The target was a DUF2188 domain-containing protein from Alphaproteobacteria, and the binder was a nanobody (VHH) of 119 residues.

Target sequence: MARALHIVINSMDRWWVDFEGRATGPFETIQQAAVEAQAIARVTARETGRIAEVLAPDASGKYWVVWTSARDGAPKALEFLTGQAA

Starting nanobody: EVQLVESGGGLVQPGRSLTLSCAASGFTDYIIYDGWYRQAPGKQRELVAAIIGDKANYADSVKGRFTISRDNAKNSIYLQMNSLRPEDTALYYCARRVLSSSGRIYQYWGQGTQVTVSS

The predicted pose of the binder on its target:
Amino acid sequence: MARALHIVINSMDRWWVDFEGRATGPFETIQQAAVEAQAIARVTARETGRIAEVLAPDASGKYWVVWTSARDGAPKALEFLTGQAA
Amino acid sequence: EVQLVESGGGLVQPGRSLTLSCAASGFTDYIIYDGWYRQAPGKQRELVAAIIGDKANYADSVKGRFTISRDNAKNSIYLQMNSLRPEDTALYYCARRVLSSSGRIYQYWGQGTQVTVSS
């Protein structure tokens, strides 16, 4: 099965979560968006049986997998997104 | 072979309306967002409208006057510009940001279409 990608997106100083063309937002911070993306991704995994992932950008704009249903259980605060590469 | 081609620019009087179109072709990657940028002489290029999934976001200077939309059947993105002002005069660019299958982000640009708002 194809992985279910939940993408955290910055646009015009606001944050969004996109899942396959359905956007949730806006949020004021990346942390708020990432927490919501993890909540949505957890539901996606339960309902579809797919491996669900949350992808988010670091300060340089590079995207990382910051949560996955394959290994993680609960949403986490995304402190490293404020300036740290994994 | 990805391509974005803008059309619909022109010279219009203040208060009038104009619709820009952007034909997209050759894209197979996941679309992060589509957007319209503009650049006036001597100014930095700015994002004025973006469509993220099924939601639109606008710069404050155009909110309520401009509307971005996407027609997936025609592979086209539109910018409806109403109540045009001289300060909307700029070269308008369509842009698409994608996430490739390798996990890398790419942004593609059209060549731009000129909008001039003058008496």

The site lay mostly on the target's strands and partly on adjoining loops. It offered nonpolar and aromatic side chains (I7, I9, M12, W16, L55, Y63), polar ones (N10, S11, D18), and the backbone around G21 and G61. Numbering is sequential along each chain and follows no antibody scheme.

All structures and binding outcomes described here were computed, and none was measured. Each mutant carried one mutation on the baseline, the best design up to that point, and was compared with it.

## D54V

In the binder's CDR2, D54 lay against target R22 and formed two hydrogen bonds, one backbone to backbone with G21 and one to the backbone of A23. Valine was predicted to impair binding severely and was dropped. The mutant could not be placed reliably on the target. A β-branched, nonpolar residue may have been unable to support the turn that presented these bonds.

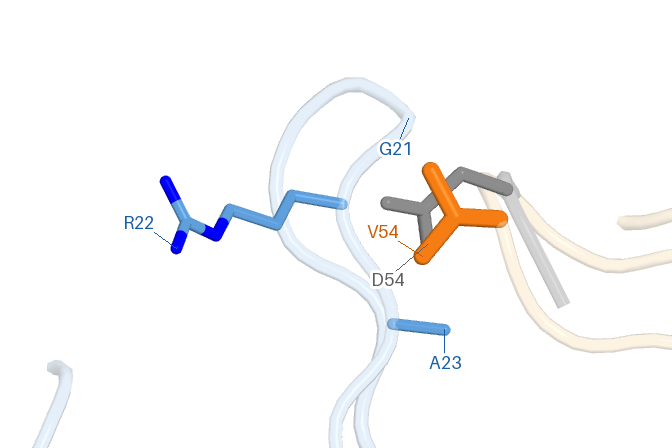
D54V laid onto the baseline pose, with the old side chain in gray, the new one in orange, and target G21, R22 and A23 in blue. The close-ups each come from a single predicted structure, whose polar contacts are dashed; the text follows the consensus of the predictions, so the two can differ.

## L99W

L99, in CDR3, only grazed target I7 and L55. With tryptophan there the design ranked worse, so leucine stayed. The indole did pack against target L5 and L55, but accommodating so large a ring may have cost more than the added contact returned.

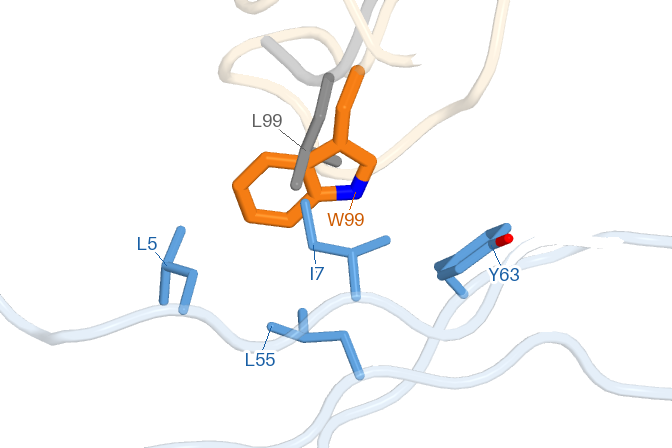
L99W with target L5, I7, L55 and Y63.

## Y58T

The CDR2 residue Y58 made marginal contact with target M12. Its replacement by threonine was predicted to be harmless, though without benefit, and the baseline stood. T58 brushed M12 just as lightly, which suggested that the ring had contributed little.

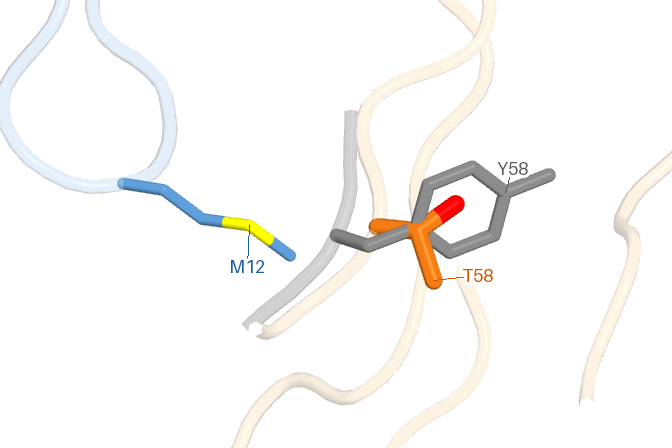
Y58T beside target M12.

## K55M

K55 of CDR2 rested on target W16 and A23 and formed a hydrogen bond to the A23 backbone. The methionine mutant ranked far worse and was set aside. It yielded no trustworthy binding pose, leaving the cause uncertain. Methionine keeps a long, flexible chain while giving up the charged amine, but one substitution could not establish that the amine was required.

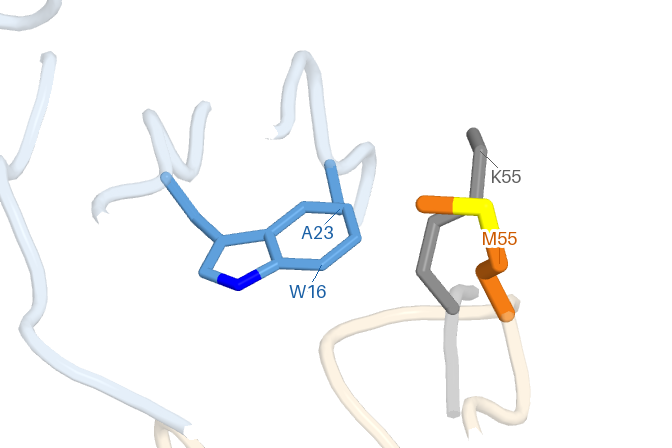
K55M with target W16 and A23.

## G103L

G103, in CDR3, had no lasting contact with the target. Leucine at this position was predicted to improve binding, and the mutant became the baseline. The new side chain settled against target L55, Y63 and W64. Covering this aliphatic and aromatic patch, which glycine had no side chain to reach, probably accounted for the gain.

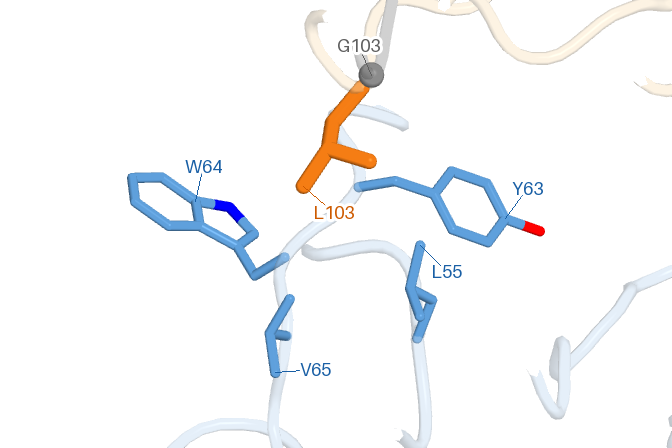
G103L with target L55, Y63, W64 and V65.

## G53H

G53 of CDR2 sat at the edge of contact with target D18, G21 and A23. Histidine was expected to reduce affinity sharply, and glycine was retained. No reliable complex emerged for the mutant. There may have been no room for a ring so near the target backbone, or the turn may have needed a conformation that glycine adopts most easily.

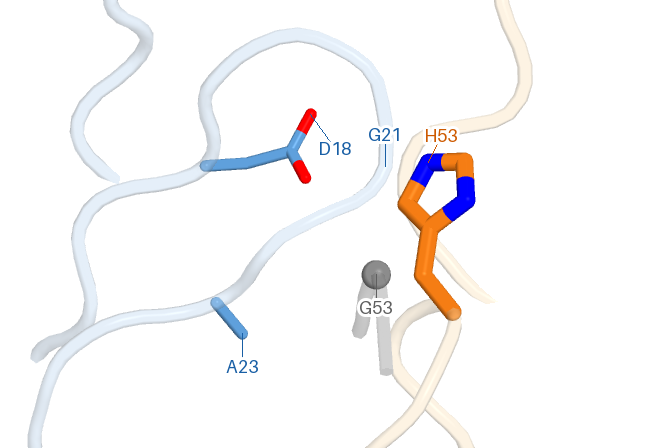
G53H near target D18, G21 and A23.

## I105S

The side chain of I105, in CDR3, leaned on target Y63. The serine mutant ranked better and was carried forward, with G103L already in place. S105 still met Y63 and added two hydrogen bonds to the backbone of target G61, one from its own backbone. Binder I32 also came to pack against Y63. The smaller, polar residue probably let the loop approach closely enough to pair with the target strand.

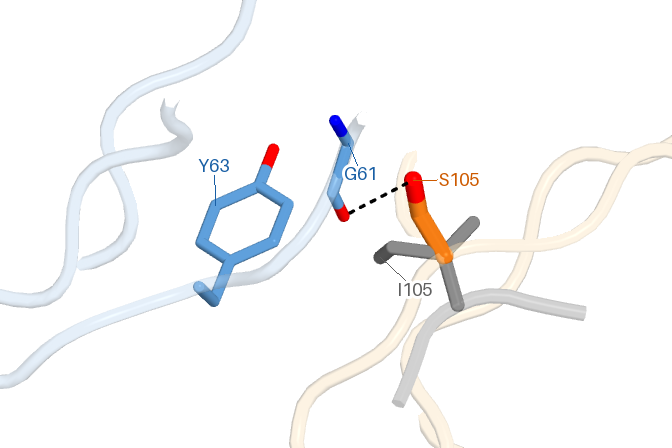
I105S with target G61 and Y63.

## S102G

S102, also in CDR3, used its backbone to form a hydrogen bond with target K62. Glycine left the ranking essentially unchanged and was not adopted. The bond persisted, as was reasonable for an interaction that did not involve the serine side chain.

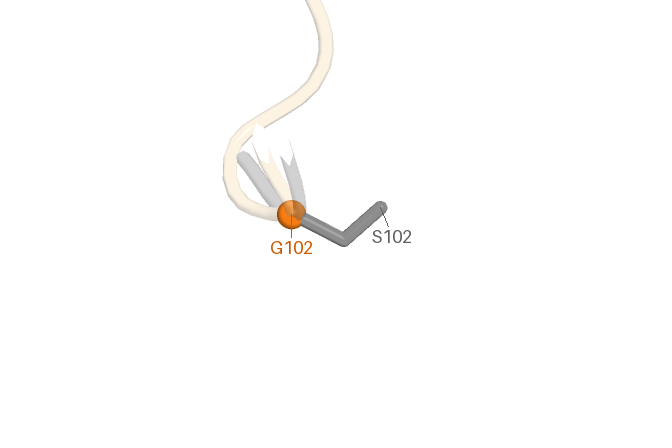
S102G, with no target residue near enough to be drawn.

## Y30H

In CDR1, Y30 packed against target I7 and formed a hydrogen bond with D18. Histidine was expected neither to enhance nor to reduce affinity appreciably, so the baseline kept tyrosine. H30 preserved the I7 contact but lost the bond to D18. In this setting, a ring against I7 seemed to matter more than the hydrogen bond.

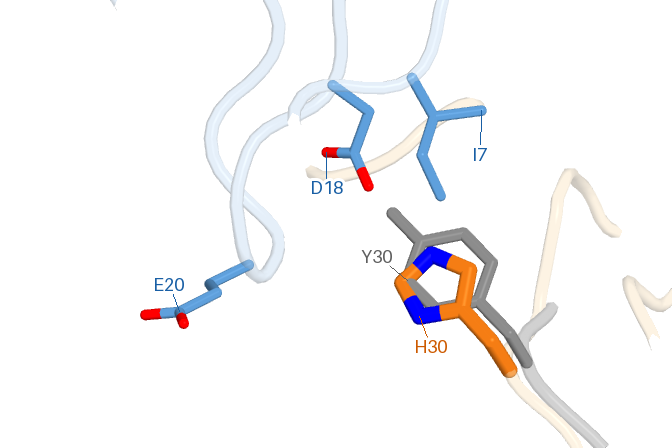
Y30H with target I7, D18 and E20.

## L99E

In the current baseline, L99 of CDR3 lay against target Y63. Glutamate was predicted to be very harmful and was rejected. The mutant had no dependable pose from which to read contacts. A likely explanation was the cost of stripping water from a carboxylate in largely nonpolar surroundings.

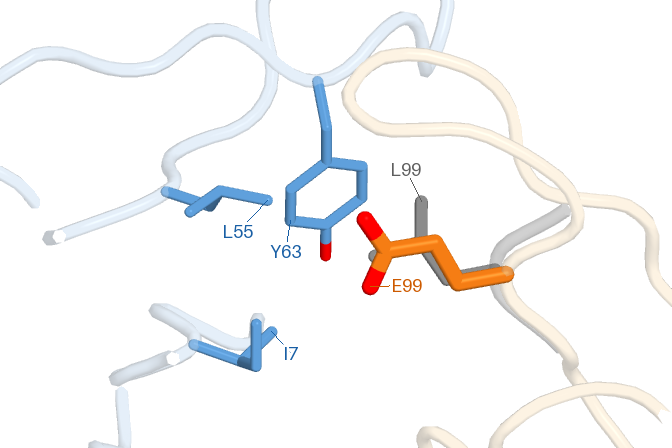
L99E laid onto the baseline pose, with target I7, L55 and Y63.

## Y33E

Y33, in CDR1, made only glancing contact with target I9 and N10. Glutamate was predicted to improve binding greatly, and it joined G103L and I105S in the baseline. E33 formed a hydrogen bond with target S11. Its neighbors gained contacts too: binder Y30 packed against target D18 and bonded to the G21 backbone, while binder I32 reached target I7. Exchanging a bulky, little-used ring for a side chain with a polar partner may have seated the whole loop more closely.

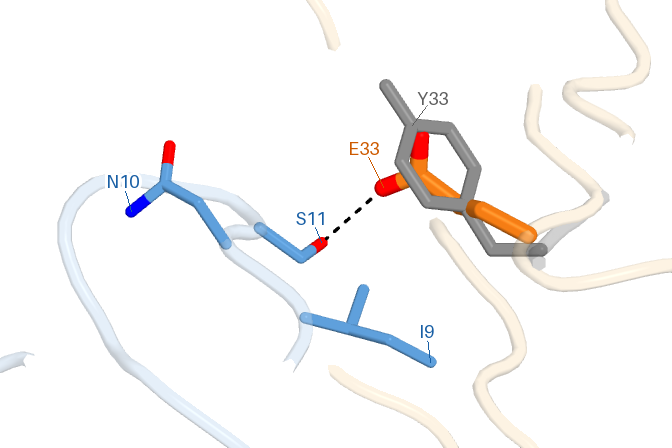
Y33E with target I9, N10 and S11.

## L99P

By now L99 in CDR3 was packed against both I7 and Y63 of the target. The proline mutant ranked far worse and was discarded. P99 held no steady contact, and CDR1 suffered as well: Y30 lost its packing on target D18 and its bond to G21, and I32 parted from target I7. Proline probably both removed a nonpolar contact and distorted the loop. Together with the tryptophan and glutamate mutants, this pointed to a need for a medium-sized hydrophobic side chain on an unconstrained backbone.

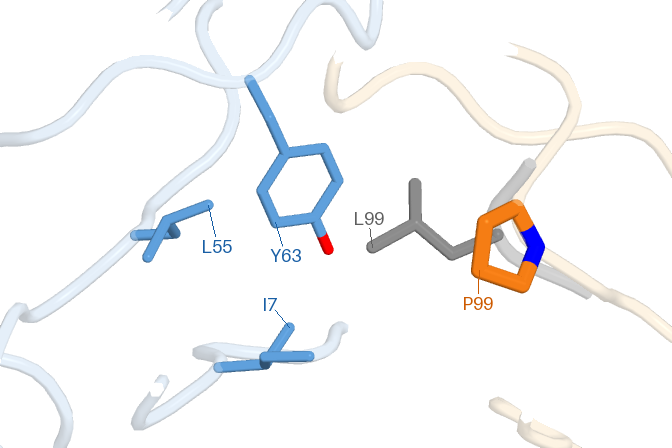
L99P with target I7, L55 and Y63.

## A59W

A59 of CDR2 scarcely reached target M12. Tryptophan was predicted to be neither helpful nor harmful, and alanine remained. Despite its size, W59 made no more than the same faint contact, so the position probably lay at the rim of the interface with room to spare.

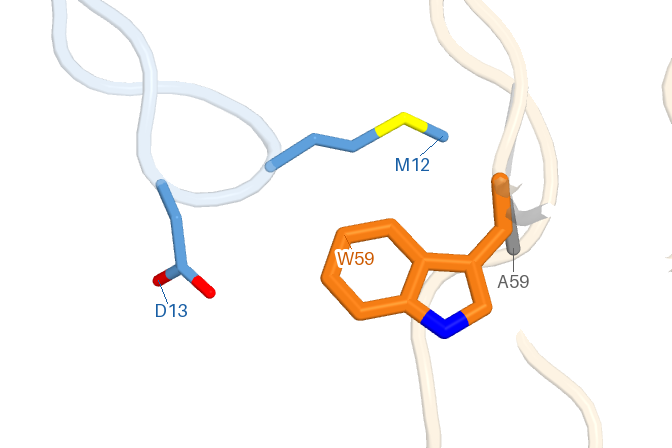
A59W near target M12 and D13.

## K55I

K55 in CDR2 still lay across target W16 and A23, bonded to the A23 backbone. With isoleucine the design ranked about the same, and lysine was kept. I55 retained both packing contacts but not the hydrogen bond, and binder N57 lost its packing against target M12. The charge and the bond therefore appeared dispensable here. The contacts did not explain why methionine had fared so badly; side-chain shape may have mattered, but that mutant was also built on an earlier baseline.

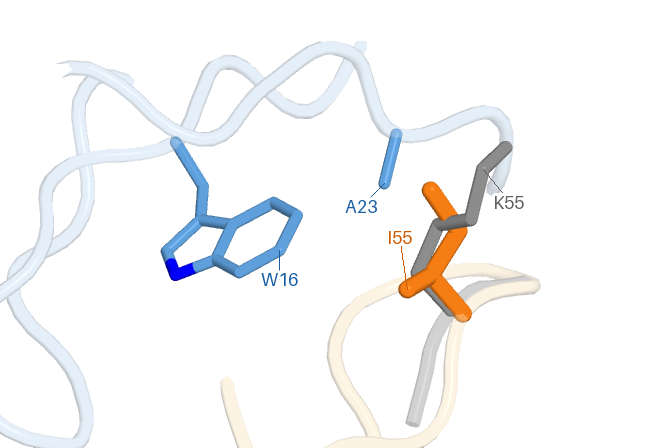
K55I with target W16 and A23.

## N57S

The CDR2 residue N57 nestled against target M12 and W16. Shortening it to serine was expected to leave affinity much as it was, and the baseline did not change. S57 only skimmed target S11, M12 and W16, and binder L103 lost its packing against target L55. These losses apparently cost little, for reasons the contacts did not reveal.

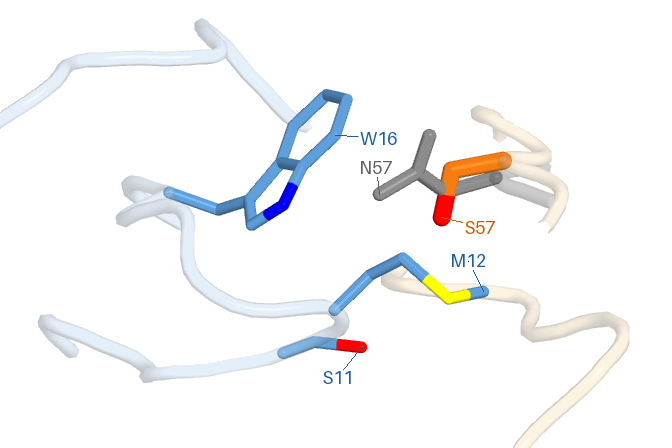
N57S with target S11, M12 and W16.

## A50M

A50, in CDR2, lightly touched target S11 and M12. Methionine was predicted to impair binding and was not retained. M50 reached target W16, but binder Y30 lost its packing on target D18 and its bond to G21, and binder I32 lost target I7. The longer side chain may have acted as a wedge, gaining a local contact while easing CDR1 away.

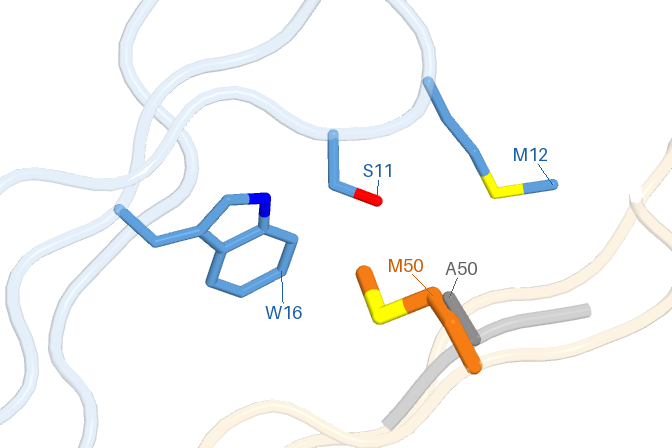
A50M with target S11, M12 and W16.

## I52Y

I52 of CDR2 fitted against target I9, S11 and W16. A large reduction in affinity was expected with tyrosine, so isoleucine stayed. Y52 kept all three contacts and even added a hydrogen bond to W16. Elsewhere, however, binder Y30 lost its bond to target G21, while binder I32 and N57 lost their packing on target I7 and W16, respectively. The ring was probably too large for the space and held the surrounding surfaces apart.

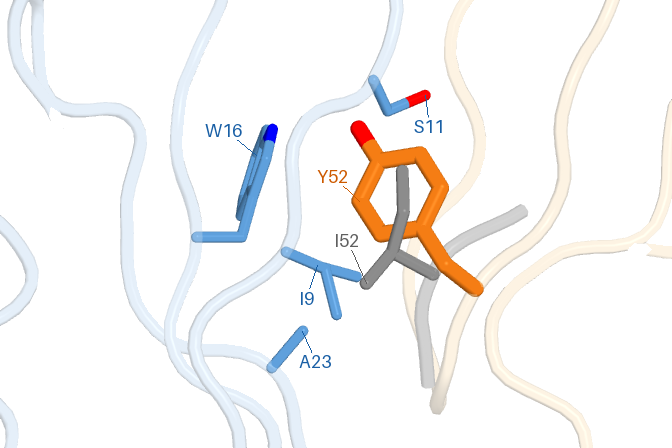
I52Y with target I9, S11, W16 and A23.

## The resulting design

The best design overall combined Y33E, G103L and I105S. It ranked far better than the starting nanobody, and its interface was predicted with confidence.

Final nanobody: EVQLVESGGGLVQPGRSLTLSCAASGFTDYIIEDGWYRQAPGKQRELVAAIIGDKANYADSVKGRFTISRDNAKNSIYLQMNSLRPEDTALYYCARRVLSSSLRSYQYWGQGTQVTVSS

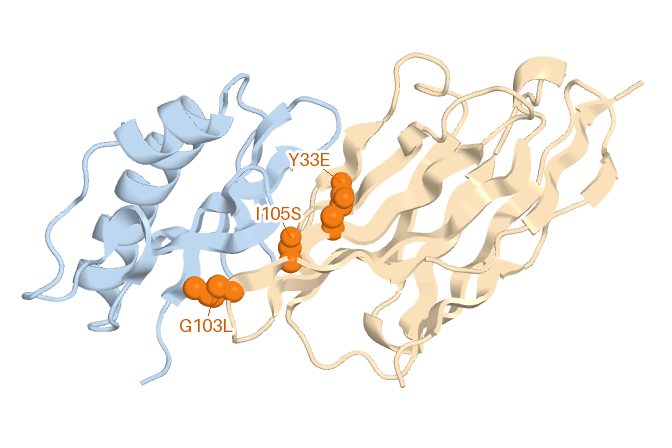
The whole final complex, with the target in pale blue, the binder in pale orange, and the side chains that differ from the start as orange spheres.

The predictions favored a binder that covered the target's nonpolar side chains with aliphatic residues of moderate size. Binder I32 spanned target I7, I9 and Y63, binder L99 met I7 and Y63, and binder L103 covered L55 and Y63. Binder I52 fitted against target I9, S11 and W16, while the framework residue L47 rested on target M12. The roles of I32 and L47 were inferred from contacts alone, since neither was mutated.

Around this packing, the predictions favored polar residues with a partner in reach: glutamate at binder position 33 for target S11, a small serine at 105 for the G61 backbone, and glycine followed by aspartate at 53 and 54 for the backbone of G21 and A23. Binder L103 also paired its backbone with that of target Y63, and the untested binder R97 bonded to the backbone of target N10. Position 30 accepted tyrosine or histidine, and position 55 accepted lysine or, in the final baseline, isoleucine. Positions 57, 58, 59 and 102 each tolerated the one substitution tried.

The predictions disfavored extra bulk at binder positions 50, 52, 53 and 99, a negative charge or proline at 99, valine at 54 and, at least in the starting design, methionine at 55. Added local contact was not enough by itself: the favored mutations reached the target while leaving the neighboring loops seated.